The starting design is an antibody Fv modelled against a T9SS type A sorting domain-containing protein from Soonwooa sp., or possibly a single domain of it.

Target: MHQEHGQALRFLQKYYPVESLHKIKVEVYPNPATSILYFTEALSDLKIFEAGGRAVKVFDQNNLSVNVSKLSNGVYTLIGYNEKLEKITKTFIKK

Starting Fv: VH: QVQLVQSGAELKKPGSSVKVSCKASGYTFTKYFINWVKQAPGQGLEWIGRIQARSGKTHYNQDFKDKATLTVDKSTNTAYMELSSLRSEDTAVYYCARMVSIGPVDWGQGTLVTVSS VL: DIQMTQSPSTLSASVGDRVTITCKASENVFSELSWYQQKPGKAPKLLIYGASKLLTGVPSRFSGSGSGTDFTLTISSLQPDDFATYYCGQDMYDPMTFGQGTKVEVK

The predicted pose of the binder on its target:
Amino acid sequence: MHQEHGQALRFLQKYYPVESLHKIKVEVYPNPATSILYFTEALSDLKIFEAGGRAVKVFDQNNLSVNVSKLSNGVYTLIGYNEKLEKITKTFIKK
Amino acid sequence: QVQLVQSGAELKKPGSSVKVSCKASGYTFTKYFINWVKQAPGQGLEWIGRIQARSGKTHYNQDFKDKATLTVDKSTNTAYMELSSLRSEDTAVYYCARMVSIGPVDWGQGTLVTVSS
Amino acid sequence: DIQMTQSPSTLSASVGDRVTITCKASENVFSELSWYQQKPGKAPKLLIYGASKLLTGVPSRFSGSGSGTDFTLTISSLQPDDFATYYCGQDMYDPMTFGQGTKVEVK
């Protein structure tokens, strides 16, 4: 979680009106990422795809983050399931 | 071997309900999702929803959220789908399938539900 | 929702023919595309996942290719056991959606 998850929520509240936060789904950060990508909500069964569509290997260290340090620089898309069992899709940049 | 055995065919009248069972064996039931799929006569496949066996949490195709209810009984390793307010367009074969990371690999044999006056 | 369009709808072929079935997704589904075989009265059977990866036990005459929106299932030399209906399906986005099917029948 813990501190990292709470920090993500405070970050979103800093830049978004309270009314807009009801519409905010899972976010991933930092974006661009260099080593660890964090999630604002727990995600399971992650898959990550590079821009060309190829699936890349993922080491899911816990439900709130993934290590992307070994990915080549570029644009990626991840999918996973949140706690409501909804499929979540997010794009991020690896630098 | 992984096996999903579904309950037998049902002949129902409009307005009634039906509960289809899907008994799993050959794997750890609580480790995987169960998906449900509809196939109307002579038609393709339509995803109904998924259920997480461990928690009973569900996620539905919007088209089925007022039609289908998915449940599990962990003590009998059985998944259930209940269809309510049956209409003629609900006539179909219904499948359960075990979802693994690569997809729905193990399928039940299907349950024909026929809705007629 | 992601629409999956297969072509052709029906294909007449002889044993030994090379058979090609296409599947087009309405949006980028990356490589989260599977191919299924279904025979009358039977459940669908997964053949290919991840666009191109054969499930263990599936004959090597089956192959898949493509990524993004355009995908192909190929049977290099059609066998009697291969007369069936084939479906593509995507699981990149909810809801999971399938093509309308391609019936491969005896010429």
């Amino acid at each position: 979680m813990h501190q990292e998850h709470g920090q993500a929520l405070r970050f979103l509240q800093k830049y978004y009106p309270v009314e807009s936060l009801h519409k905010i789904k899972v976010e991933v950060y930092p974006n661009p990422a260099t080593s660890i990508l964090y999630f604002t909500e727990a995600l399971s069964d992650l898959k990550i795809f590079e821009a060309g569509g190829r699936a890349v290997k993922v080491f899911d260290q816990n439900n709130l983050s993934v290590n992307v340090s070994k990915l080549s620089n570029g644009v990626y898309t991840l999918i996973g399931y949140n706690e409501k069992l909804e499929k979540i899709t997010k794009t991020f940049i690896k630098k | 071997q992984v096996q999903l055995v579904q309950s037998g065919a049902e002949l129902k009248k409009p307005g009634s309900s039906v509960k289809v069972s899907c008994k799993a064996s050959g794997y750890t039931f609580t480790k995987y999702f169960i998906n449900w799929v509809k196939q109307a006569p002579g038609q393709g496949l339509e995803w109904i929803g998924r259920i997480q066996a461990r928690s009973g949490k569900t996620h539905y195709n919007q088209d089925f959220k007022d039609k289908a209810t998915l449940t599990v009984d962990k003590s009998t390793n059985t998944a259930y789908m209940e269809l309510s307010s049956l209409r003629s367009e609900d006539t179909a074969v219904y499948y359960c399938a075990r979802m693994v990371s690569i997809g729905p690999v193990d399928w039940g044999q299907g349950t024909l539900v026929t809705v007629s006056s | 929702d992601i629409q999956m369009t297969q072509s052709p709808s029906t294909l007449s072929a002889s044993v030994g023919d090379r058979v090609t079935i296409t599947c087009k997704a309405s949006e980028n589904v990356f490589s989260e595309l599977s191919w299924y075989q279904q025979k009358p009265g039977k459940a669908p059977k997964l053949l290919i996942y991840g666009a191109s990866k054969l499930l263990t036990g599936v004959p090597s005459r089956f192959s898949g290719s493509g990524s993004g929106t355009d995908f192909t299932l190929t049977i290099s030399s059609l066998q009697p056991d291969d007369f069936a209906t084939y479906y593509c399906g995507q699981d990149m986005y909810d809801p999971m959606t399938f093509g309308q099917g391609t019936k491969v029948e005896v010429k």

Residues are numbered sequentially along each chain, without an antibody numbering scheme. Binder residues carry a VH or VL label, and unlabelled residues belong to the target. Every structure here is computed, and every effect on binding is a judgment drawn from those predictions, not a measurement.

The Fv sits across a set of target strands and their neighboring loops. VH gathers around Y81 and L85, while its CDR-H3 reaches K47. VL covers F49, T77, I79 and T89, forms salt bridges with K47 and K87, and hydrogen bonds to the loop backbone at G52 and G53. Each variant is built on the best design so far, which I call the working design.

The first variant combines VH F33Y and VH R50H, and it is predicted to associate far less readily than the starting design. VH F33 in CDR-H1 and VH R50 in CDR-H2 both lie against Y81 and L85, and the arginine also hydrogen bonds to the L85 backbone. The variant has no reliable placement on the target. An added hydroxyl could crowd the patch, or histidine could fall short of the backbone, but I can't separate the two edits.

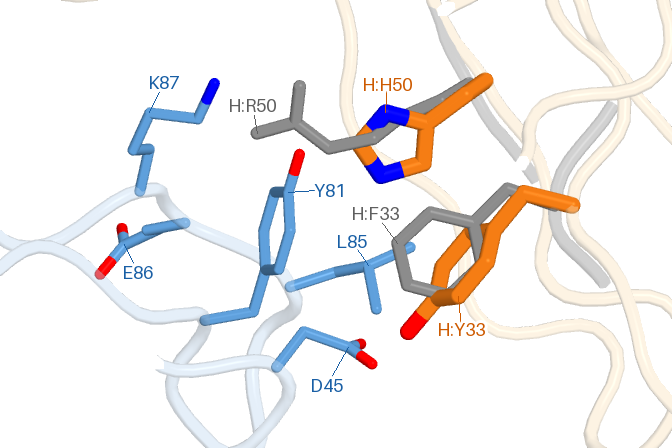
VH F33Y and VH R50H near Y81, L85 and K87, overlaid on the earlier pose, with old side chains in gray, new ones in orange and target residues in blue. In every panel, a dashed line is a polar contact in that particular model; only those that persist from model to model count as bonds in the text.

Next come VH F33E and VL F30Y. The way I see it, the pair is a large predicted loss for binding. VH F33 touches Y81 and L85, while VL F30 in CDR-L1 rests on F49, G53 and T77. Both edits bring polar atoms into places held by a plain hydrocarbon ring, which may be costly, though either could account for the uncertain pose that results.

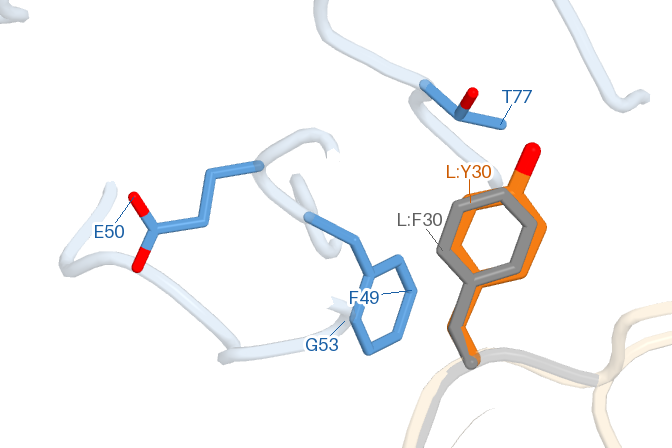
VL F30Y overlaid on the earlier pose, beside F49, G53 and T77.

If I had to sum up the prediction for VL S31A in a couple of words, they would be much worse. This CDR-L1 serine hydrogen bonds to the G53 backbone through both its own backbone and its hydroxyl. Alanine has no hydroxyl to offer, and the model no longer settles on a pose. That suggests the small polar side chain helps locate the Fv on the glycine loop.

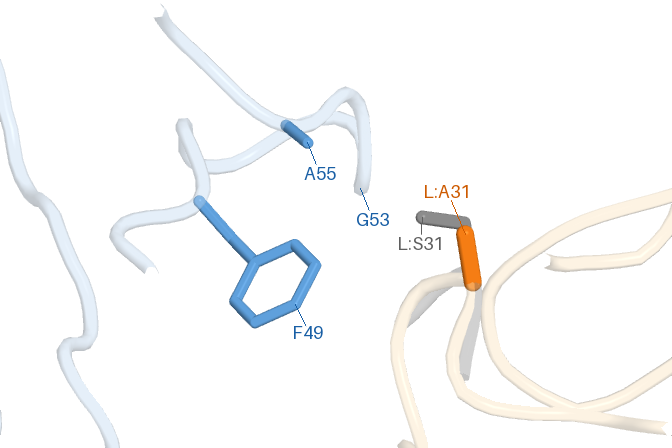
VL S31A with F49, G53 and A55.

The sequence containing VH M99E is expected to bind the target far more loosely. VH M99, in CDR-H3, has no steady contact with the target, and the variant gives no trustworthy pose, so the contacts don't explain this result. A charge left without a good partner in these surroundings is one possibility.

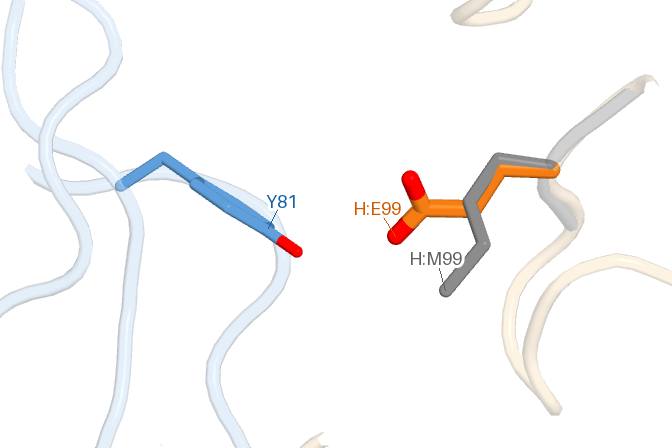
VH M99E overlaid on the earlier pose, near Y81.

With VL Y93F, the Fv is predicted to associate much less readily than the working design. The CDR-L3 tyrosine leans on T89, and after the edit the complex can't be placed with confidence. Phenylalanine keeps the ring, so the hydroxyl seems to matter, although the modelled packing doesn't reveal why.

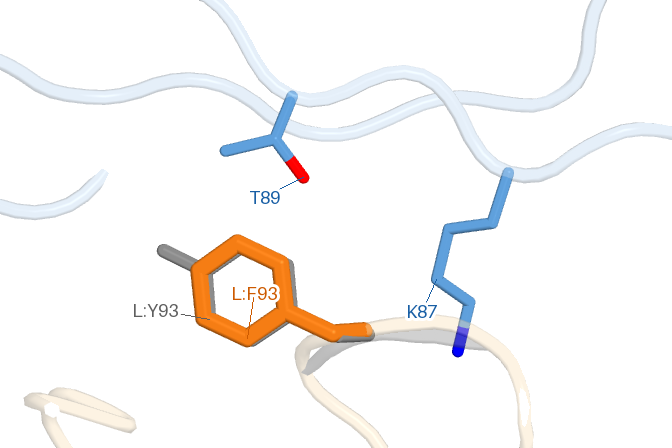
VL Y93F with K87 and T89.

As I read it, VL F30G is a predicted loss for binding. Glycine removes the whole ring that covers F49, G53 and T77, and the pose becomes uncertain. The likely costs are lost hydrophobic contact and a floppier CDR-L1, right next to the hydrogen bonds of VL S31.

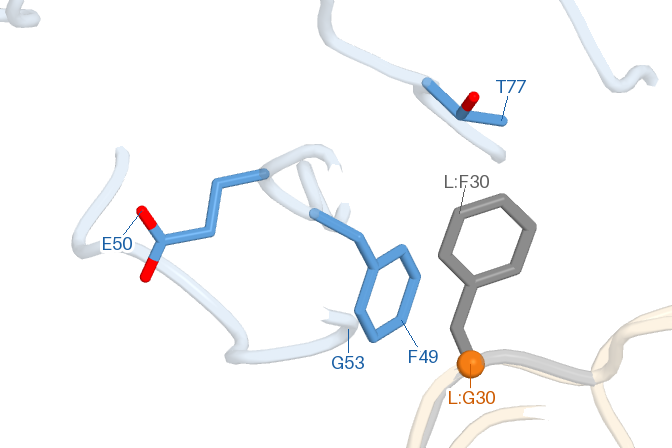
VL F30G overlaid on the earlier pose, beside F49, G53 and T77.

In a word, the prediction for VH F33I is better. Isoleucine packs against Y81 and L85, just as phenylalanine did, so the identity of the partners doesn't account for the gain. My inference is that a smaller, branched, nonpolar side chain fits this patch more comfortably. That would also agree with the tyrosine and glutamate variants, though each had a second edit. VH F33I joins the working design.

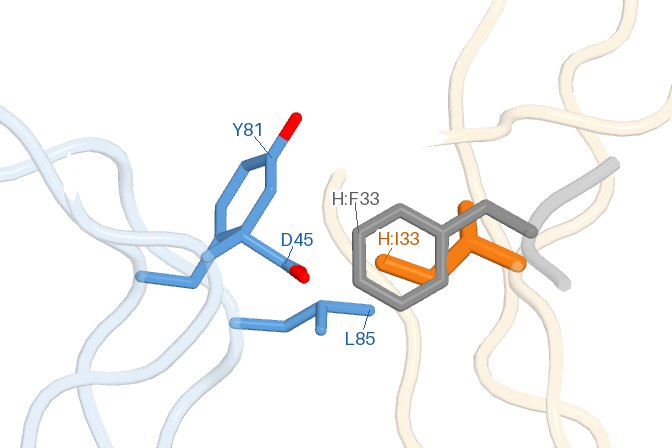
VH F33I with D45, Y81 and L85.

VL S31A now returns on top of VH I33, and this sequence is expected to bind more loosely than the working design. This time there is a pose to inspect. The backbone-to-backbone hydrogen bond with G53 survives, while the one from the side chain disappears. Losing ground on both backgrounds points to a real role for the hydroxyl in the model, and the serine stays.

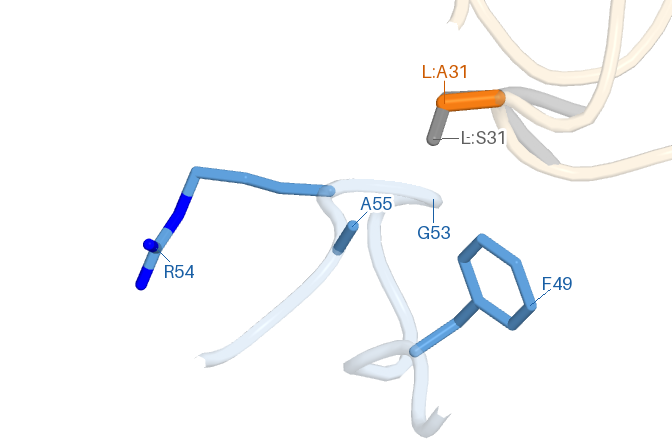
VL S31A with F49, G53, R54 and A55.

The variant carrying VH R50E and VL Y93F is predicted to associate far less readily. It gives up the arginine that lies along Y81 and L85, as well as the hydroxyl of the tyrosine on T89, and no clear pose emerges. Glutamate can't donate a hydrogen bond to the L85 backbone as arginine can. Still, VL Y93F was already damaging alone on the starting design, so this says little about VH R50E itself.

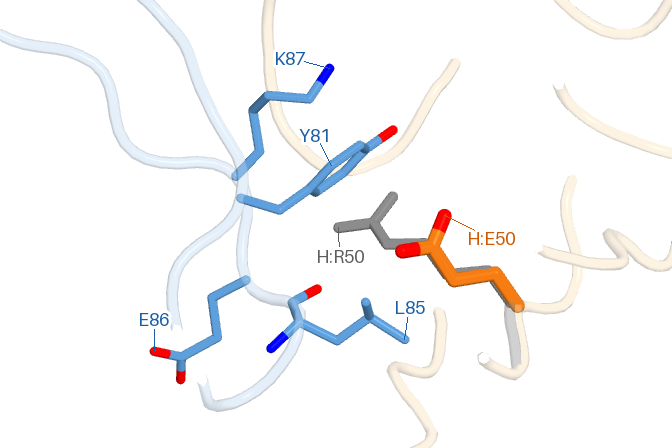
VH R50E overlaid on the earlier pose, near Y81, L85, E86 and K87.

To my eye, VL S31N with VL D94Q is a heavy predicted loss. VL S31 bonds to G53, while VL D94 in CDR-L3 hydrogen bonds to the K87 backbone and, in the working design, also packs against that lysine. Both replacements are polar but longer, and the pose is left unresolved. Bonds to a backbone demand precise spacing, which either edit might upset.

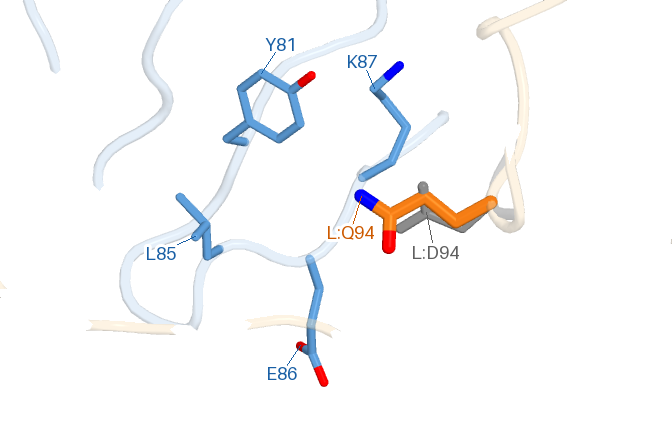
VL D94Q overlaid on the earlier pose, near L85, E86 and K87.

For VH R50V with VH T58A, my short summary of the prediction is far worse. VH T58 in CDR-H2 only grazes K84 and L85, whereas VH R50 supplies both packing and a hydrogen bond. The model offers no dependable placement. I suspect the short valine more than the alanine, but this variant doesn't isolate it.

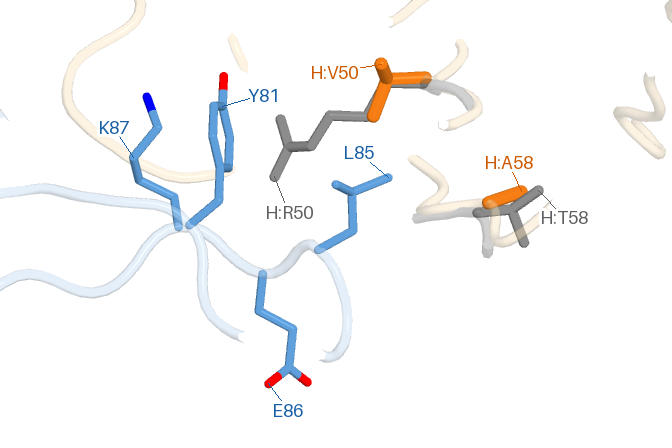
VH R50V and VH T58A overlaid on the earlier pose, near Y81, L85 and K87.

The sequence containing VH K57A and VH M99E is expected to bind more tightly. In CDR-H2, the VH K57 hydrogen bond to the E83 backbone is gone, and the alanine just brushes E83 and L85. Meanwhile, VH M99 hardly reached Y81, but the glutamate both packs against it and hydrogen bonds to it. VH R50 also ends up near K87, a like charge.

A carboxylate is a natural partner for a tyrosine hydroxyl, so the new bond is a plausible contributor. Yet VH M99E alone fared badly on the starting design. Its value may depend on VH I33, VH A57 or both, and neither new edit can take sole credit. Both are carried forward.

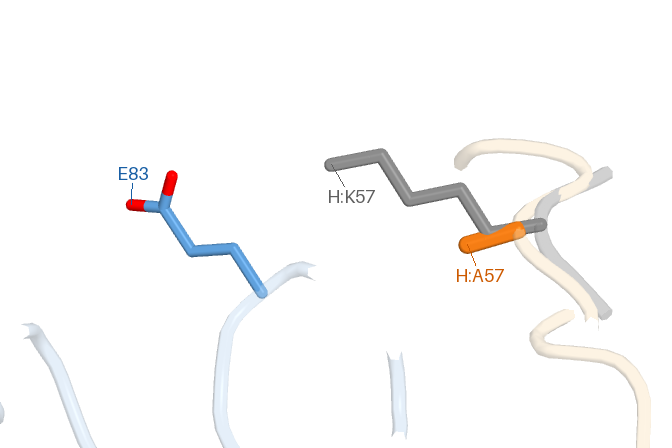
VH K57A beside E83.

With VH R50L and VH H59V, the Fv is predicted to associate far less readily than the working design. VH H59 in CDR-H2 rests against L85 and E86, so both edits alter the cover over L85. Leucine would remove the positive charge near K87, but also the hydrogen bond to the L85 backbone. With no convincing pose, I can't divide the blame.

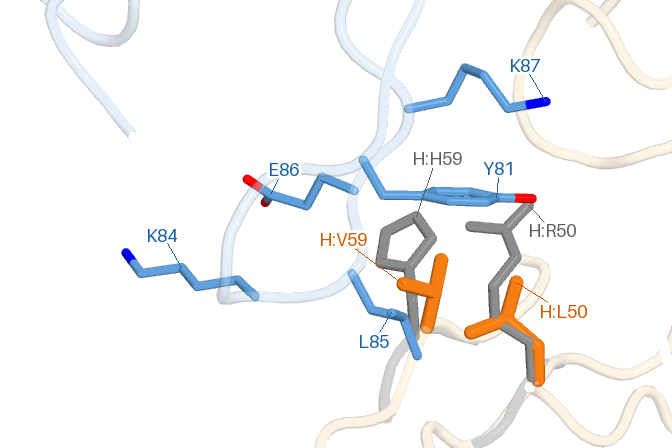
VH R50L and VH H59V overlaid on the earlier pose, near Y81, L85, E86 and K87.

I read VH R50I, made on its own, as a large predicted loss for binding. The arginine's packing on Y81 and L85 and its backbone hydrogen bond give way to an uncertain pose. Here the position is finally isolated. Along with the histidine, glutamate, valine and leucine variants, this suggests that the site needs a long side chain tipped with a hydrogen bond donor, even at the price of sitting near K87.

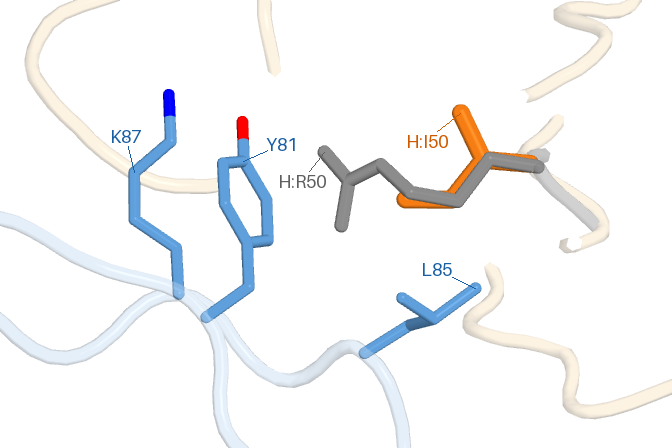
VH R50I with Y81, L85 and K87.

Put briefly, the prediction for VL E32D with VL D91Y is much worse. VL E32 in CDR-L1 packs against K47, F49 and I79 and forms a salt bridge with K47. VL D91 in CDR-L3 pairs with K87 through a salt bridge and a backbone hydrogen bond. One edit shortens an acid, and the other replaces an acid with a bulky neutral ring. Either could disrupt a lysine pairing and leave the pose as doubtful as it is.

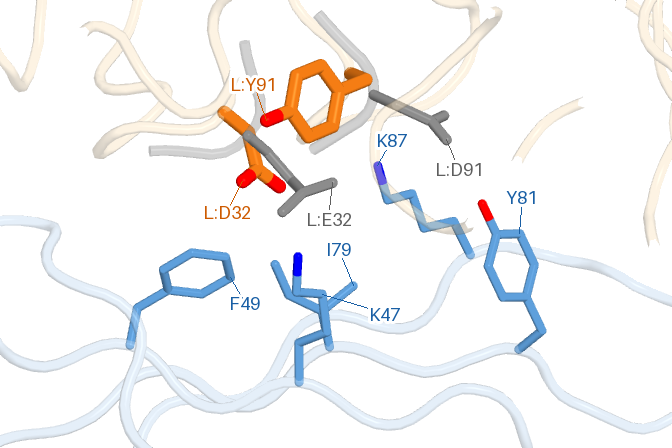
VL E32D and VL D91Y with K47, F49, I79 and K87.

The sequence containing VL D94W is expected to bind far more loosely. The aspartate sits against K87 and hydrogen bonds to its backbone, whereas the tryptophan variant finds no firm placement. The large ring could be too bulky, or the missing carboxylate could be the problem.

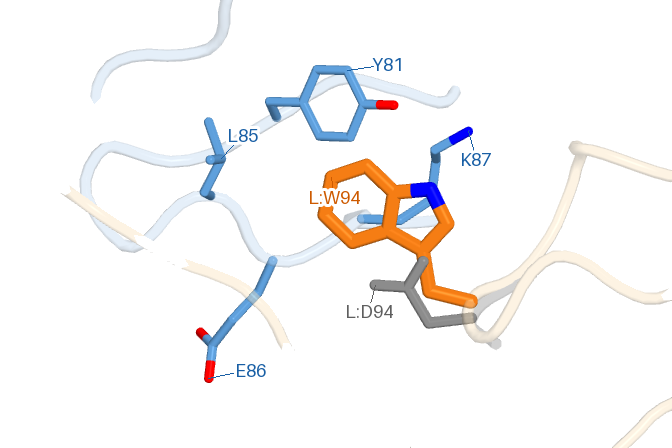
VL D94W overlaid on the earlier pose, near L85, E86 and K87.

The VL D94I variant is also predicted to associate far less readily. Isoleucine is much smaller than tryptophan, but its side chain can't hydrogen bond to the K87 backbone, and again the pose is unreliable. Bulk alone therefore seems an incomplete explanation. Taken with the glutamine variant, these results suggest a preference for a short, acidic side chain.

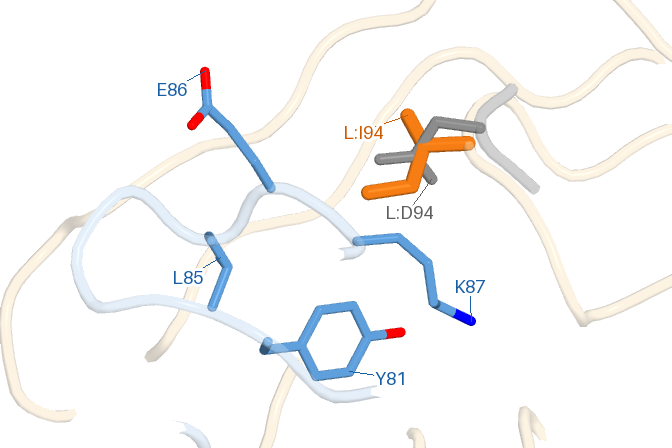
VL D94I overlaid on the earlier pose, near L85, E86 and K87.

The way I see it, VH S101H is a predicted gain for binding. The CDR-H3 serine meets the target only through a hydrogen bond from its backbone to K47. Histidine keeps that bond, packs against D45 and K47, and adds a hydrogen bond to D45. Its polar ring seems well suited to reaching this loop aspartate while covering part of the lysine. The edit is kept.

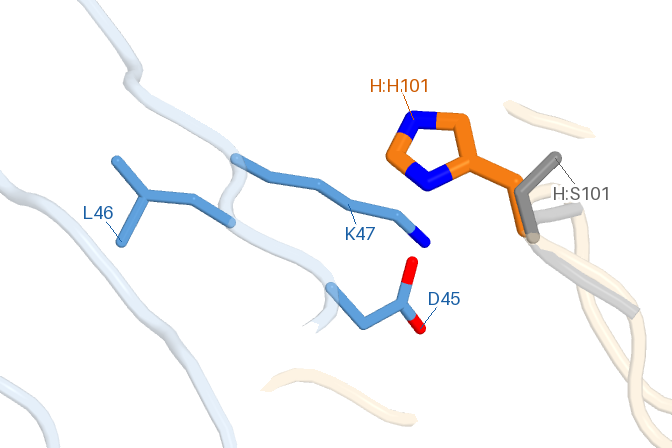
VH S101H with D45, L46 and K47.

That makes the best design the one with VH F33I, VH K57A, VH M99E and VH S101H, and an unchanged VL. Its modelled interface is confident, and it is predicted to bind far better than the start.

Final Fv: VH: QVQLVQSGAELKKPGSSVKVSCKASGYTFTKYIINWVKQAPGQGLEWIGRIQARSGATHYNQDFKDKATLTVDKSTNTAYMELSSLRSEDTAVYYCAREVHIGPVDWGQGTLVTVSS VL: DIQMTQSPSTLSASVGDRVTITCKASENVFSELSWYQQKPGKAPKLLIYGASKLLTGVPSRFSGSGSGTDFTLTISSLQPDDFATYYCGQDMYDPMTFGQGTKVEVK

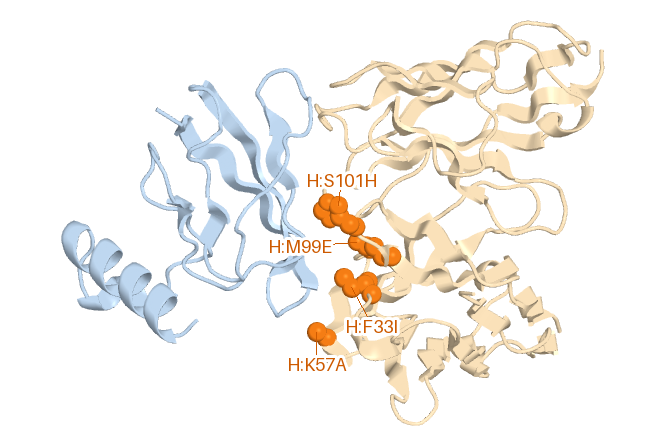
The whole final complex, with the target in pale blue, the binder in pale orange and the side chains that differ from the start as orange spheres.

So what does this target want from a binder? Around Y81 and L85, the predictions favor a compact hydrophobe at VH 33 and arginine at VH 50, reaching the L85 backbone. VH Q52 and VH H59 complete the cover over L85, though neither was tested alone. Glutamate at VH 99 can hydrogen bond to Y81, despite lying near D45 in the final model, but it is favored only in the company of VH I33 and VH A57. At VH 101, histidine is favored for engaging D45 and K47.

On the VL side, the predictions favor phenylalanine at VL 30 over F49, a serine hydroxyl at VL 31 for the G53 backbone, tyrosine at VL 93 against T89, and aspartate at VL 94 for the K87 backbone. VL E32 and VL D91 supply acids for K47 and K87, although they were only changed together. VL M92 on F49 and I79, and the framework residue VL S67 bonded to G52, persist in the model but are untested.

The predictions argue against stripping the ring from VL 30, removing the hydroxyls at VL 31 or VL 93, or putting hydrophobes in place of VH R50 or VL D94. The favored design keeps those contacts and makes its changes on the VH side of the interface.